The target was the DUF6306 domain-containing protein from Burkholderia.

Target sequence: MSNRTHDDGHDARPAKAADESADAQRDALLALLNELLEAERAGARVASETAVEIDDPELHRLVAGIRQDEAHWCAVLVDAIRSLDATPTHATGAFYEKAMAIDDLAERLAFLNRGQRWVVRKLQALLPTLAQPDMHHALTQMLVAHEKNIGAVDVQLRIKGGEPGAV

Starting minibinder sequence: PPLTPAQRMARDPEYAFAMIPFLLVAITGPGFAEEFDDDDPDALERRREAKRAALRFAQFLFALYRAELRRRQ

The predicted pose of the binder on its target:
């Protein structure tokens, strides 16, 4: 089948359309990965500084573990961005400052969980569009880890706030 | 190895059509800065750029789906 290259006035060549598709997919993926990275950096900072305020050993271990997890996912996201031949942004956003302005520990952890739920929603939307198998696997693990941490925080918040008159 | 969801979308237009709602959630949902009321103009511009990129990719998937439907007639 011959390649027809003389289509006057209309730019419908398959190779150009495929290149534009790949650029659009890469751009969309990079934008989402950088937003996720901004969220993870902020969450890691909140968790790190919040852990030092916690006297309860079990809650301390949970929050310190969340910090460790979010630092790990930052590294995964940086690697993913670099694998697309791009440089990660250094965005910081307002999440960290807003979280640390909340003096009540339970309210701050609930705010951290709002951030973690945002990450879950974005991963759920992103994963069906990923063509790269290694990235798909890593971000699936990230989704599962976030769901586990959200649930663990929810349990701790229920224990601390949900037992009026229970003895 | 098994196909990723995106590889399946390229091969199976019914699967691609089923994935469109997930893209719409990504496009219409707030970005991180929007979710947490960040007024930084640079953060707002990054969110707009992210939404434009996601919209371009979703429009490409819609075009693939419509082209496949025409081919099947």
């Amino acid at each position: 089948m011959s390649n027809r290259t003389h289509d006057d006035g209309h730019d419908a060549r398959p190779a150009k359309a495929a290149d534009e598709s790949a650029d659009a997919q890469r751009d969309a993926l990079l934008a989402l990965l950088n937003e996720l990275l901004e969220a993870e950096r902020a969450g890691a900072r909140v968790a790190s500084e919040t852990a030092v305020e916690i006297d309860d050993p079990e809650l301390h271990r949970l929050v310190a573990g969340i910090r460790q997890d979010e630092a790990h996912w930052c590294a995964v996201l940086v690697d993913a961005i670099r694998s697309l031949d791009a440089t990660p942004t250094h965005a910081t956003g307002a999440f960290y400052e807003k979280a640390m302005a909340i003096d009540d520990l339970a309210e701050r952890l609930a705010f951290l969980n709002r951030g973690q739920r945002w990450v879950v929603r974005k991963l759920q939307a992103l994963l069906p569009t990923l063509a790269q198998p290694d990235m798909h696997h890593a971000l699936t693990q990230m989704l599962v880890a976030h769901e586990k941490n959200i649930g663990a925080v929810d349990v701790q918040l229920r224990i601390k706030g949900g037992e009026p008159g229970a003895v | 190895p098994p196909l990723t969801p995106a590889q399946r979308m390229a091969r199976d237009p019914e699967y691609a059509f089923a994935m469109i709602p997930f893209l719409l959630v990504a496009i219409t949902g707030p970005g991180f800065a929007e979710e947490f009321d960040d007024d930084d103009p640079d953060a707002l511009e990054r969110r707009r750029e992210a939404k434009r990129a996601a919209l371009r990719f979703a429009q490409f998937l819609f075009a693939l789906y419509r082209a496949e439907l025409r081919r099947r007639q």

All structures and binding effects described here were computed rather than measured, so however reasonable they look, they remain predictions.

The first candidate carried two mutations, F17R in the binder's helix 2 and E49R in helix 4. Neither original residue kept a contact with the target. The result was expected to be a much stronger binder than the starting design and became the parent for further mutations. Neither arginine settled against the target, but binder Y15, F22 and V25 now met target T129, A125 and K122, respectively, while binder F36 and D37 lost backbone hydrogen bonds to target K98. A more positive, less greasy surface may have changed how helix 2 sat, though the effects of the two mutations could not be separated.

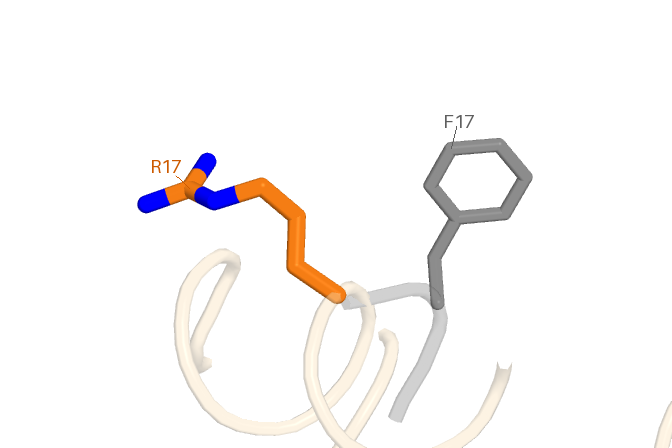
F17R, with the old binder laid onto the new pose, the old side chain gray and the new one orange; target residues, blue in close-ups, were too distant to draw. Only one of the repeated predictions is pictured each time, with dashes for its possible hydrogen bonds; the discussion ignores those that don't recur across predictions.

P5H replaced a proline in helix 1 that only grazed target Q25. By the model, this candidate was much less likely to bind than the parent. The histidine rested more fully against Q25, but binder L64 lost its contact with target A17. Making room for the larger ring may have shifted the binder at the expense of helix 4.

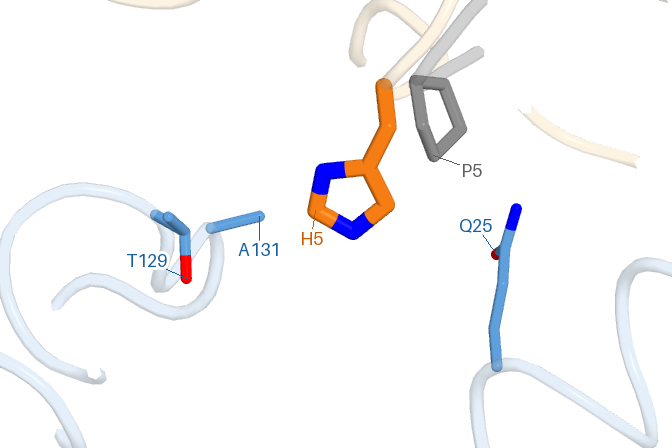
P5H beside target Q25, T129 and A131.

In helix 3, F36W changed a phenylalanine nestled among target F95, F111, R114 and G115. The candidate was expected to be a weaker binder than the parent. Tryptophan kept all those neighbors and also reached target K98 and W118, so the contacts alone did not explain the decline. This largely aromatic pocket may suit a plain phenyl ring better than a larger ring bearing a polar group.

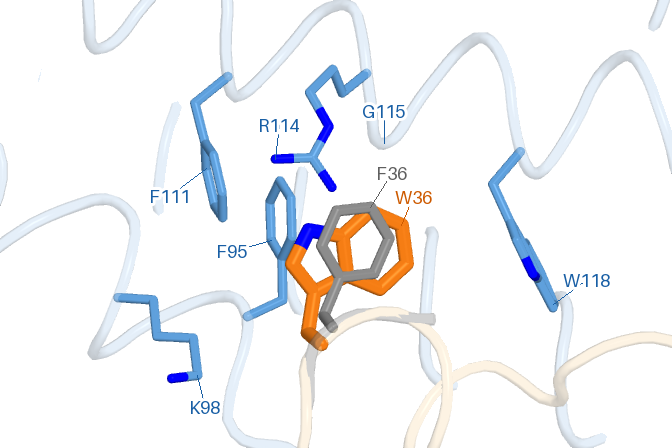
F36W among target F95, K98, F111, R114, G115 and W118.

L61Y altered a helix 4 leucine that lightly brushed target S21. Binding became much less likely, by the model. The tyrosine found no lasting partner on the target, although elsewhere binder F32 gained a backbone hydrogen bond to target E35. A rigid, bulky ring may have fitted poorly where leucine had been, but no lost interaction clearly accounted for so large a drop.

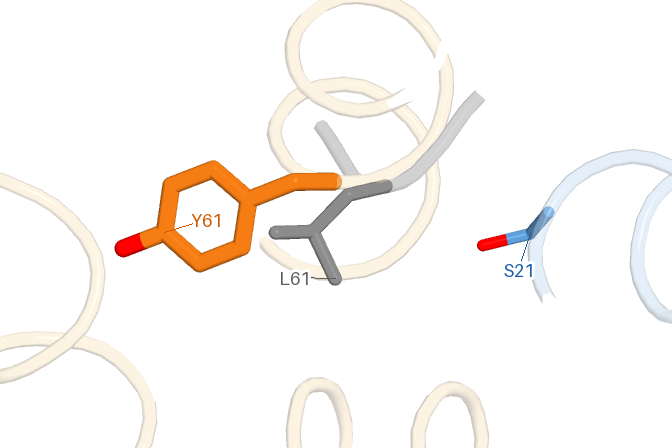
L61Y near target S21.

The next mutation, Y15W, fell on a helix 2 tyrosine that lay against target T129. The model pointed to a much weaker binder than the parent. Tryptophan formed a hydrogen bond to the T129 backbone, binder F22 reached target L32, and binder F32 gained a backbone hydrogen bond to target E35. However, binder L64 parted from target A17, as it had with P5H. The added contacts may have come with a poorer seating of the binder as a whole.

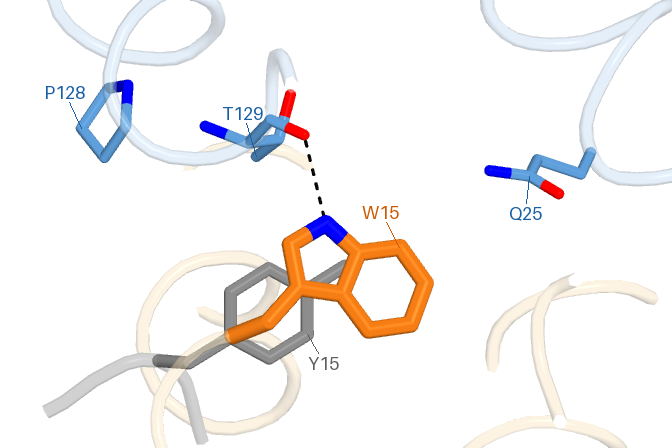
Y15W with target Q25, P128 and T129.

F57A removed a helix 4 ring that covered target A24 and Q25. This candidate was far less likely to bind, by the model, which could no longer place it reliably on the target. Alanine's methyl group could not span the same surface, so the phenylalanine probably served as an anchor for this helix.

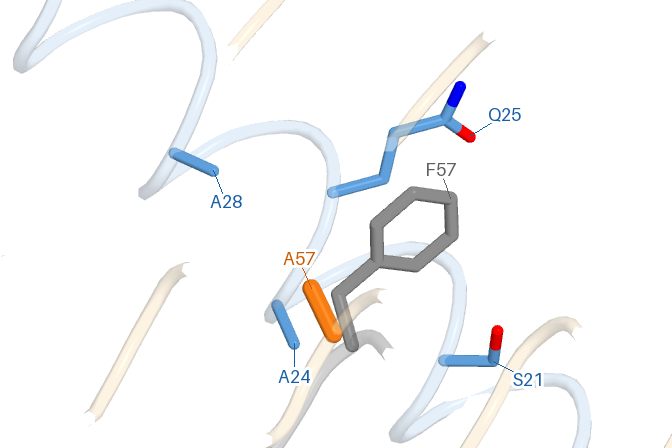
F57A laid onto the parent's pose, with target S21, A24, Q25 and A28.

Back in helix 2, A18N put a polar amide in place of an alanine that touched target P128. A much weaker binder was expected, and no dependable bound arrangement emerged. A proline ring offers a nonpolar face with no partner for an amide, so asparagine was probably both too large and too polar for this close approach.

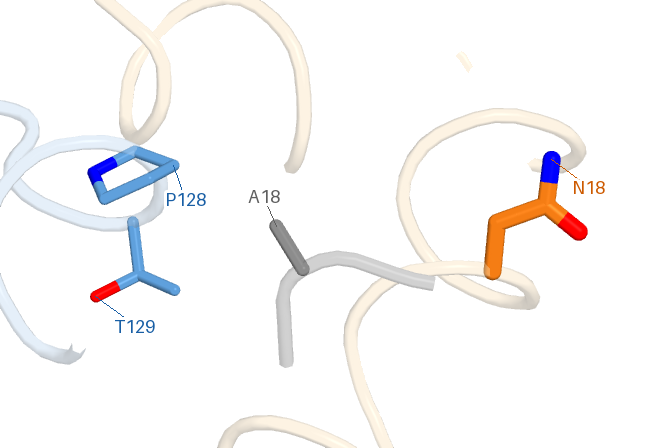
A18N laid onto the parent's pose, next to target P128 and T129.

F22L shortened a helix 2 side chain that sat against target A125, L126 and T129. The model made this candidate much less likely to bind than the parent and left its position on the target uncertain. Leucine preserved the hydrophobic character, which suggested that this patch also needed the reach or flat shape of phenylalanine.

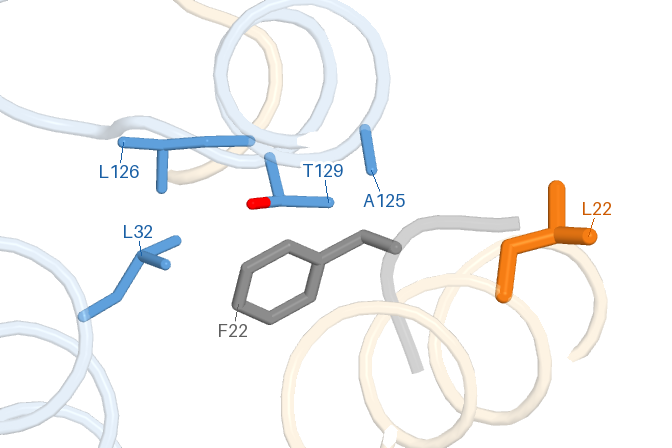
F22L with target L32, A125, L126 and T129.

A53W introduced an indole ring in helix 4, where alanine had lain against target D27. The candidate was expected to be a far weaker binder. Its placement was too uncertain for new contacts to be read. The likely cause was crowding, since helices that meet at an alanine often leave little room for anything larger.

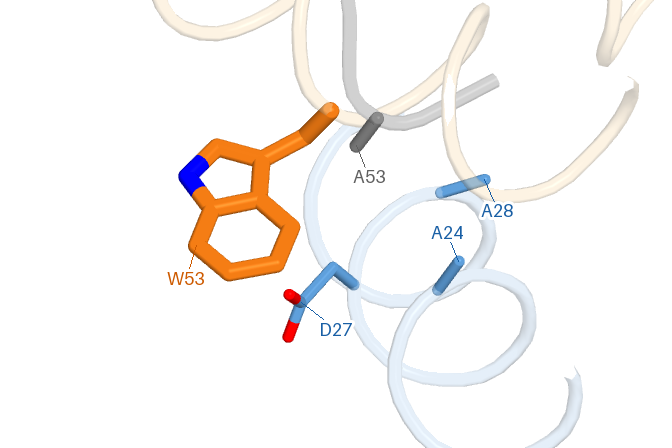
A53W laid onto the parent's pose, facing target A24, D27 and A28.

One turn along the same helix, R56W replaced an arginine that leaned on target A24. By the model, binding was much less likely than for the parent, and again there was no trustworthy bound structure. With target E20 and D27 nearby, a flexible, positive side chain probably suited this acidic stretch better than a rigid, neutral ring.

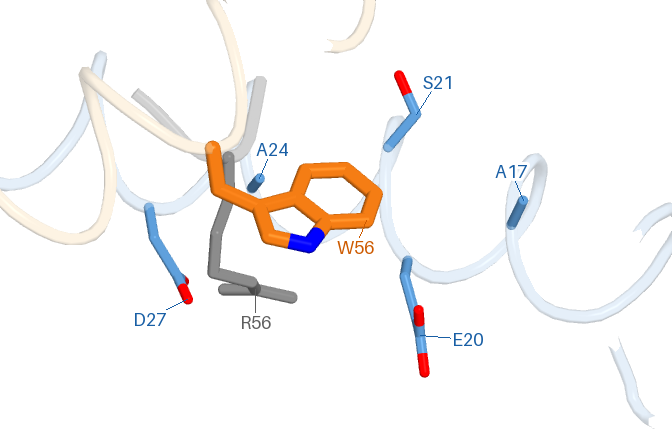
R56W alongside target A17, E20, S21, A24 and D27.

A18M and F36Y came together in one candidate. Binder A18 had touched target P128, while binder F36 had occupied the pocket formed by target F95, F111, R114 and G115. The pair was expected to give a much weaker binder. Methionine still met P128, and tyrosine kept the pocket contacts while adding hydrogen bonds to the backbone of target R114 and G115, plus a backbone hydrogen bond to target K98. Extra bulk at position 18 or the cost of burying a hydroxyl at 36 may have outweighed these bonds, but neither mutation was tested alone.

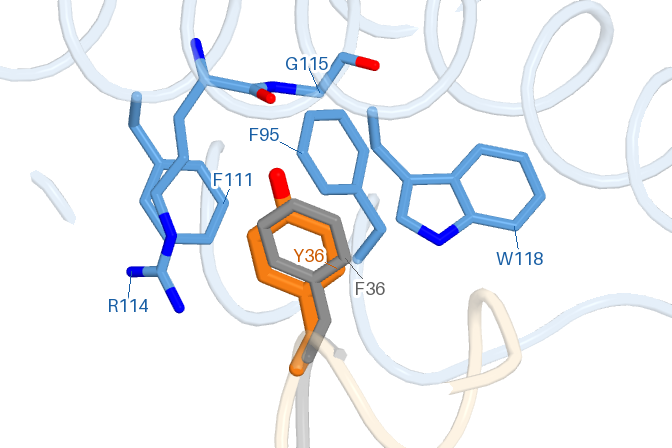
F36Y among target F95, F111, R114, G115 and W118.

R47D reversed a charge in helix 4, where the arginine had formed a salt bridge with target E35 while lying near the positive target K122. This candidate was more likely to bind, by the model, and became the parent. The aspartate escaped the repulsion from K122 but sat near the equally negative E35. Meanwhile, binder F32 gained a backbone hydrogen bond to target E35, binder F36 reached target W118, and binder R46 hydrogen-bonded to the backbone of target T92. The benefit probably came from these surrounding adjustments, since the aspartate made no favorable contact itself.

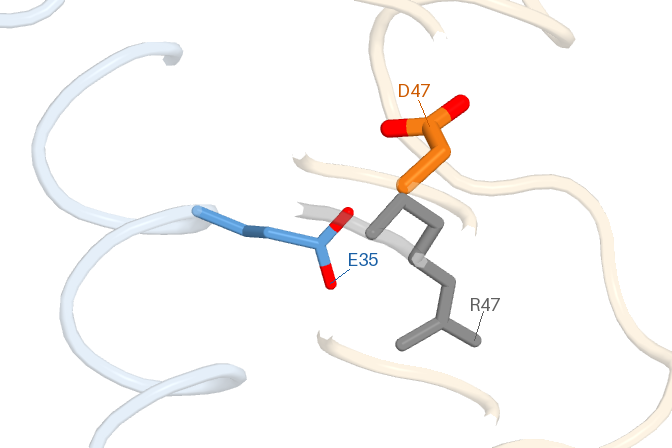
R47D near target E35.

Farther along helix 4, A67E changed an alanine that had no regular contact with the target. The candidate was expected to bind about as strongly as the parent, and the mutation was not kept. Glutamate also stayed clear of the target, which probably explained why the extra charge mattered so little.

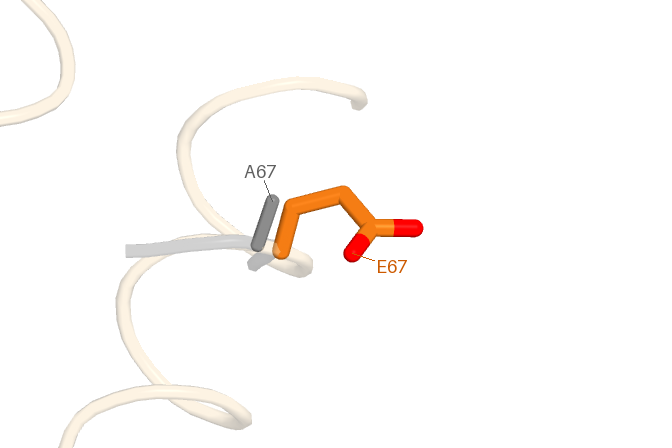
A67E, with no target residue near enough to be drawn.

A54L enlarged a helix 4 residue that just reached target A28. The expected result was a weaker binder. Leucine made fuller contact with A28, and binder Y15 gained a hydrogen bond to the backbone of target T129, but binder A53 lost its own contact with A28. The longer side chain may have acted as a wedge between closely fitted helices.

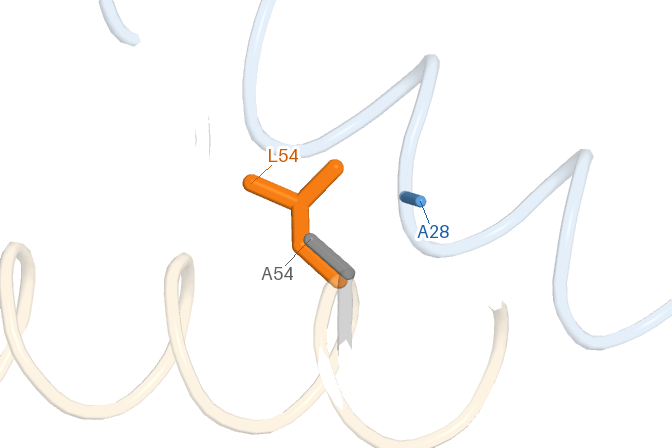
A54L beside target A28.

In the loop after helix 3, D38H replaced an aspartate that rested on target A94 and hydrogen-bonded to its backbone. The model rated this candidate less likely to bind. Histidine only skimmed target K98. Binder D37 took over the A94 interactions and binder F36 gained a backbone hydrogen bond to K98, while binder A53 lost touch with target A28. A short carboxylate is a good acceptor for a backbone NH, and the rearranged loop apparently did not fully make up for its loss.

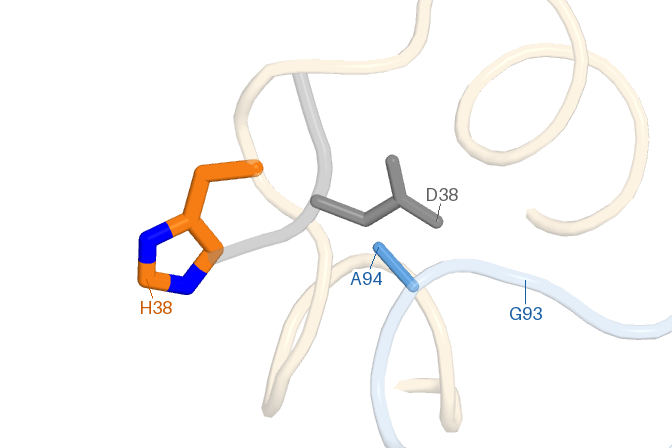
D38H with target G93 and A94.

V25M lengthened a helix 2 side chain that contacted target A125. By the model, the likelihood of binding was essentially unchanged, so the parent kept its valine. Methionine held on to A125 and extended to target K122. The site seemed to tolerate a longer nonpolar group, with the added contact perhaps offset by the cost of ordering a flexible chain.

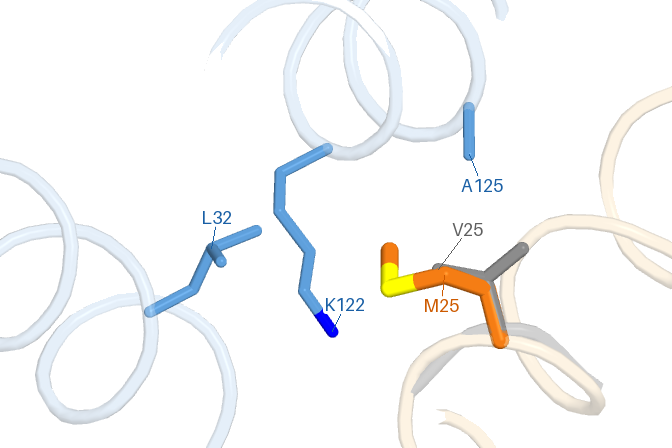
V25M near target L32, K122 and A125.

Another candidate combined V25Q with A54R, changing the valine that met target A125 and the alanine at the edge of target A28. It was expected to be a much weaker binder than the parent. Glutamine had no lasting target contact. Arginine lay against A28 and formed a salt bridge with target E35, but also approached the positive target K122, and binder R46 lost its hydrogen bond to target T92. Lost nonpolar contact at 25, or bulk and repulsion at 54, could each have contributed.

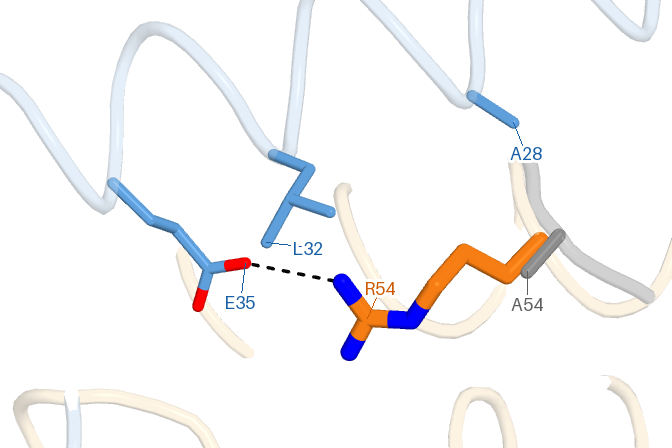
A54R with target A28, L32 and E35.

P21R replaced a proline within helix 2 that made no sustained contact with the target. This candidate was more likely to bind, by the model, and was kept. The arginine made only glancing contact with target Q124 and A125, and binder Y15 lost its contact with target T129. These small changes did little to explain the gain. Because proline lacks the backbone NH that a helix uses for hydrogen bonding, replacing it may have steadied the segment carrying binder A18, F22 and V25.

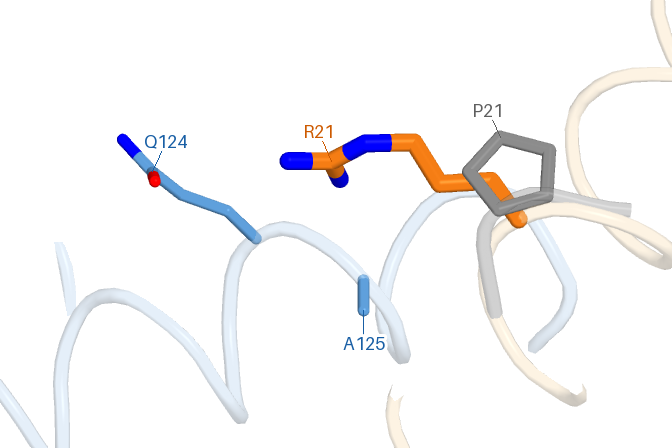
P21R beside target Q124 and A125.

The best design overall carried F17R, P21R, R47D and E49R, and was expected to be a much stronger binder than the starting design.

Final sequence: PPLTPAQRMARDPEYARAMIRFLLVAITGPGFAEEFDDDDPDALERDRRAKRAALRFAQFLFALYRAELRRRQ

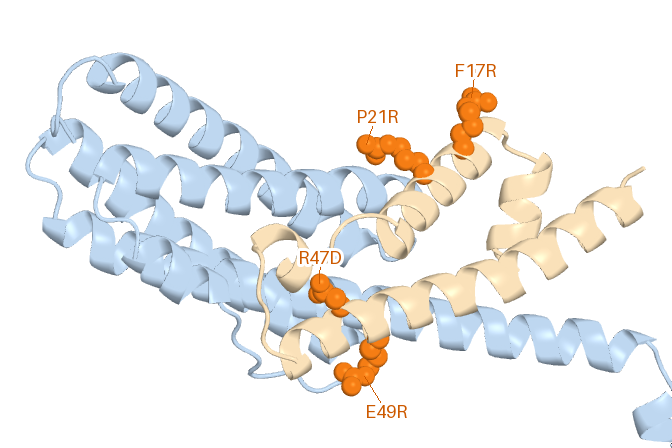
The final complex, with the target pale blue, the binder pale orange and the side chains that differed from the start shown as orange spheres.

The predictions favored a binder with phenylalanines anchoring several patches of the target. In helix 3, binder F32 met target E38, A39, F95 and W118, and binder F36 filled the neighboring pocket around target F111 and G115. In helix 2, binder F22 covered target A125, L126 and T129, flanked by a small alanine at 18 and a nonpolar valine or methionine at 25. In helix 4, binder F57, F60 and L64 lay along target A17 to Q25, with alanines at binder positions 53 and 54 allowing a close approach. Polar contacts completed the modelled interface: binder E35, R46 and R56 formed salt bridges with target R121, E38 and D27, respectively, and binder D38 hydrogen-bonded to the backbone of target A94.

The predictions disfavored shrinking binder F22 or F57, enlarging the alanines at 18, 53 or 54, and placing bulkier rings at 5, 15, 36, 38, 56 or 61, even when that added contacts. The favored candidates left the anchors intact and changed their surroundings, by adjusting charges at or beyond the rim of the interface and by removing a proline from a contact helix.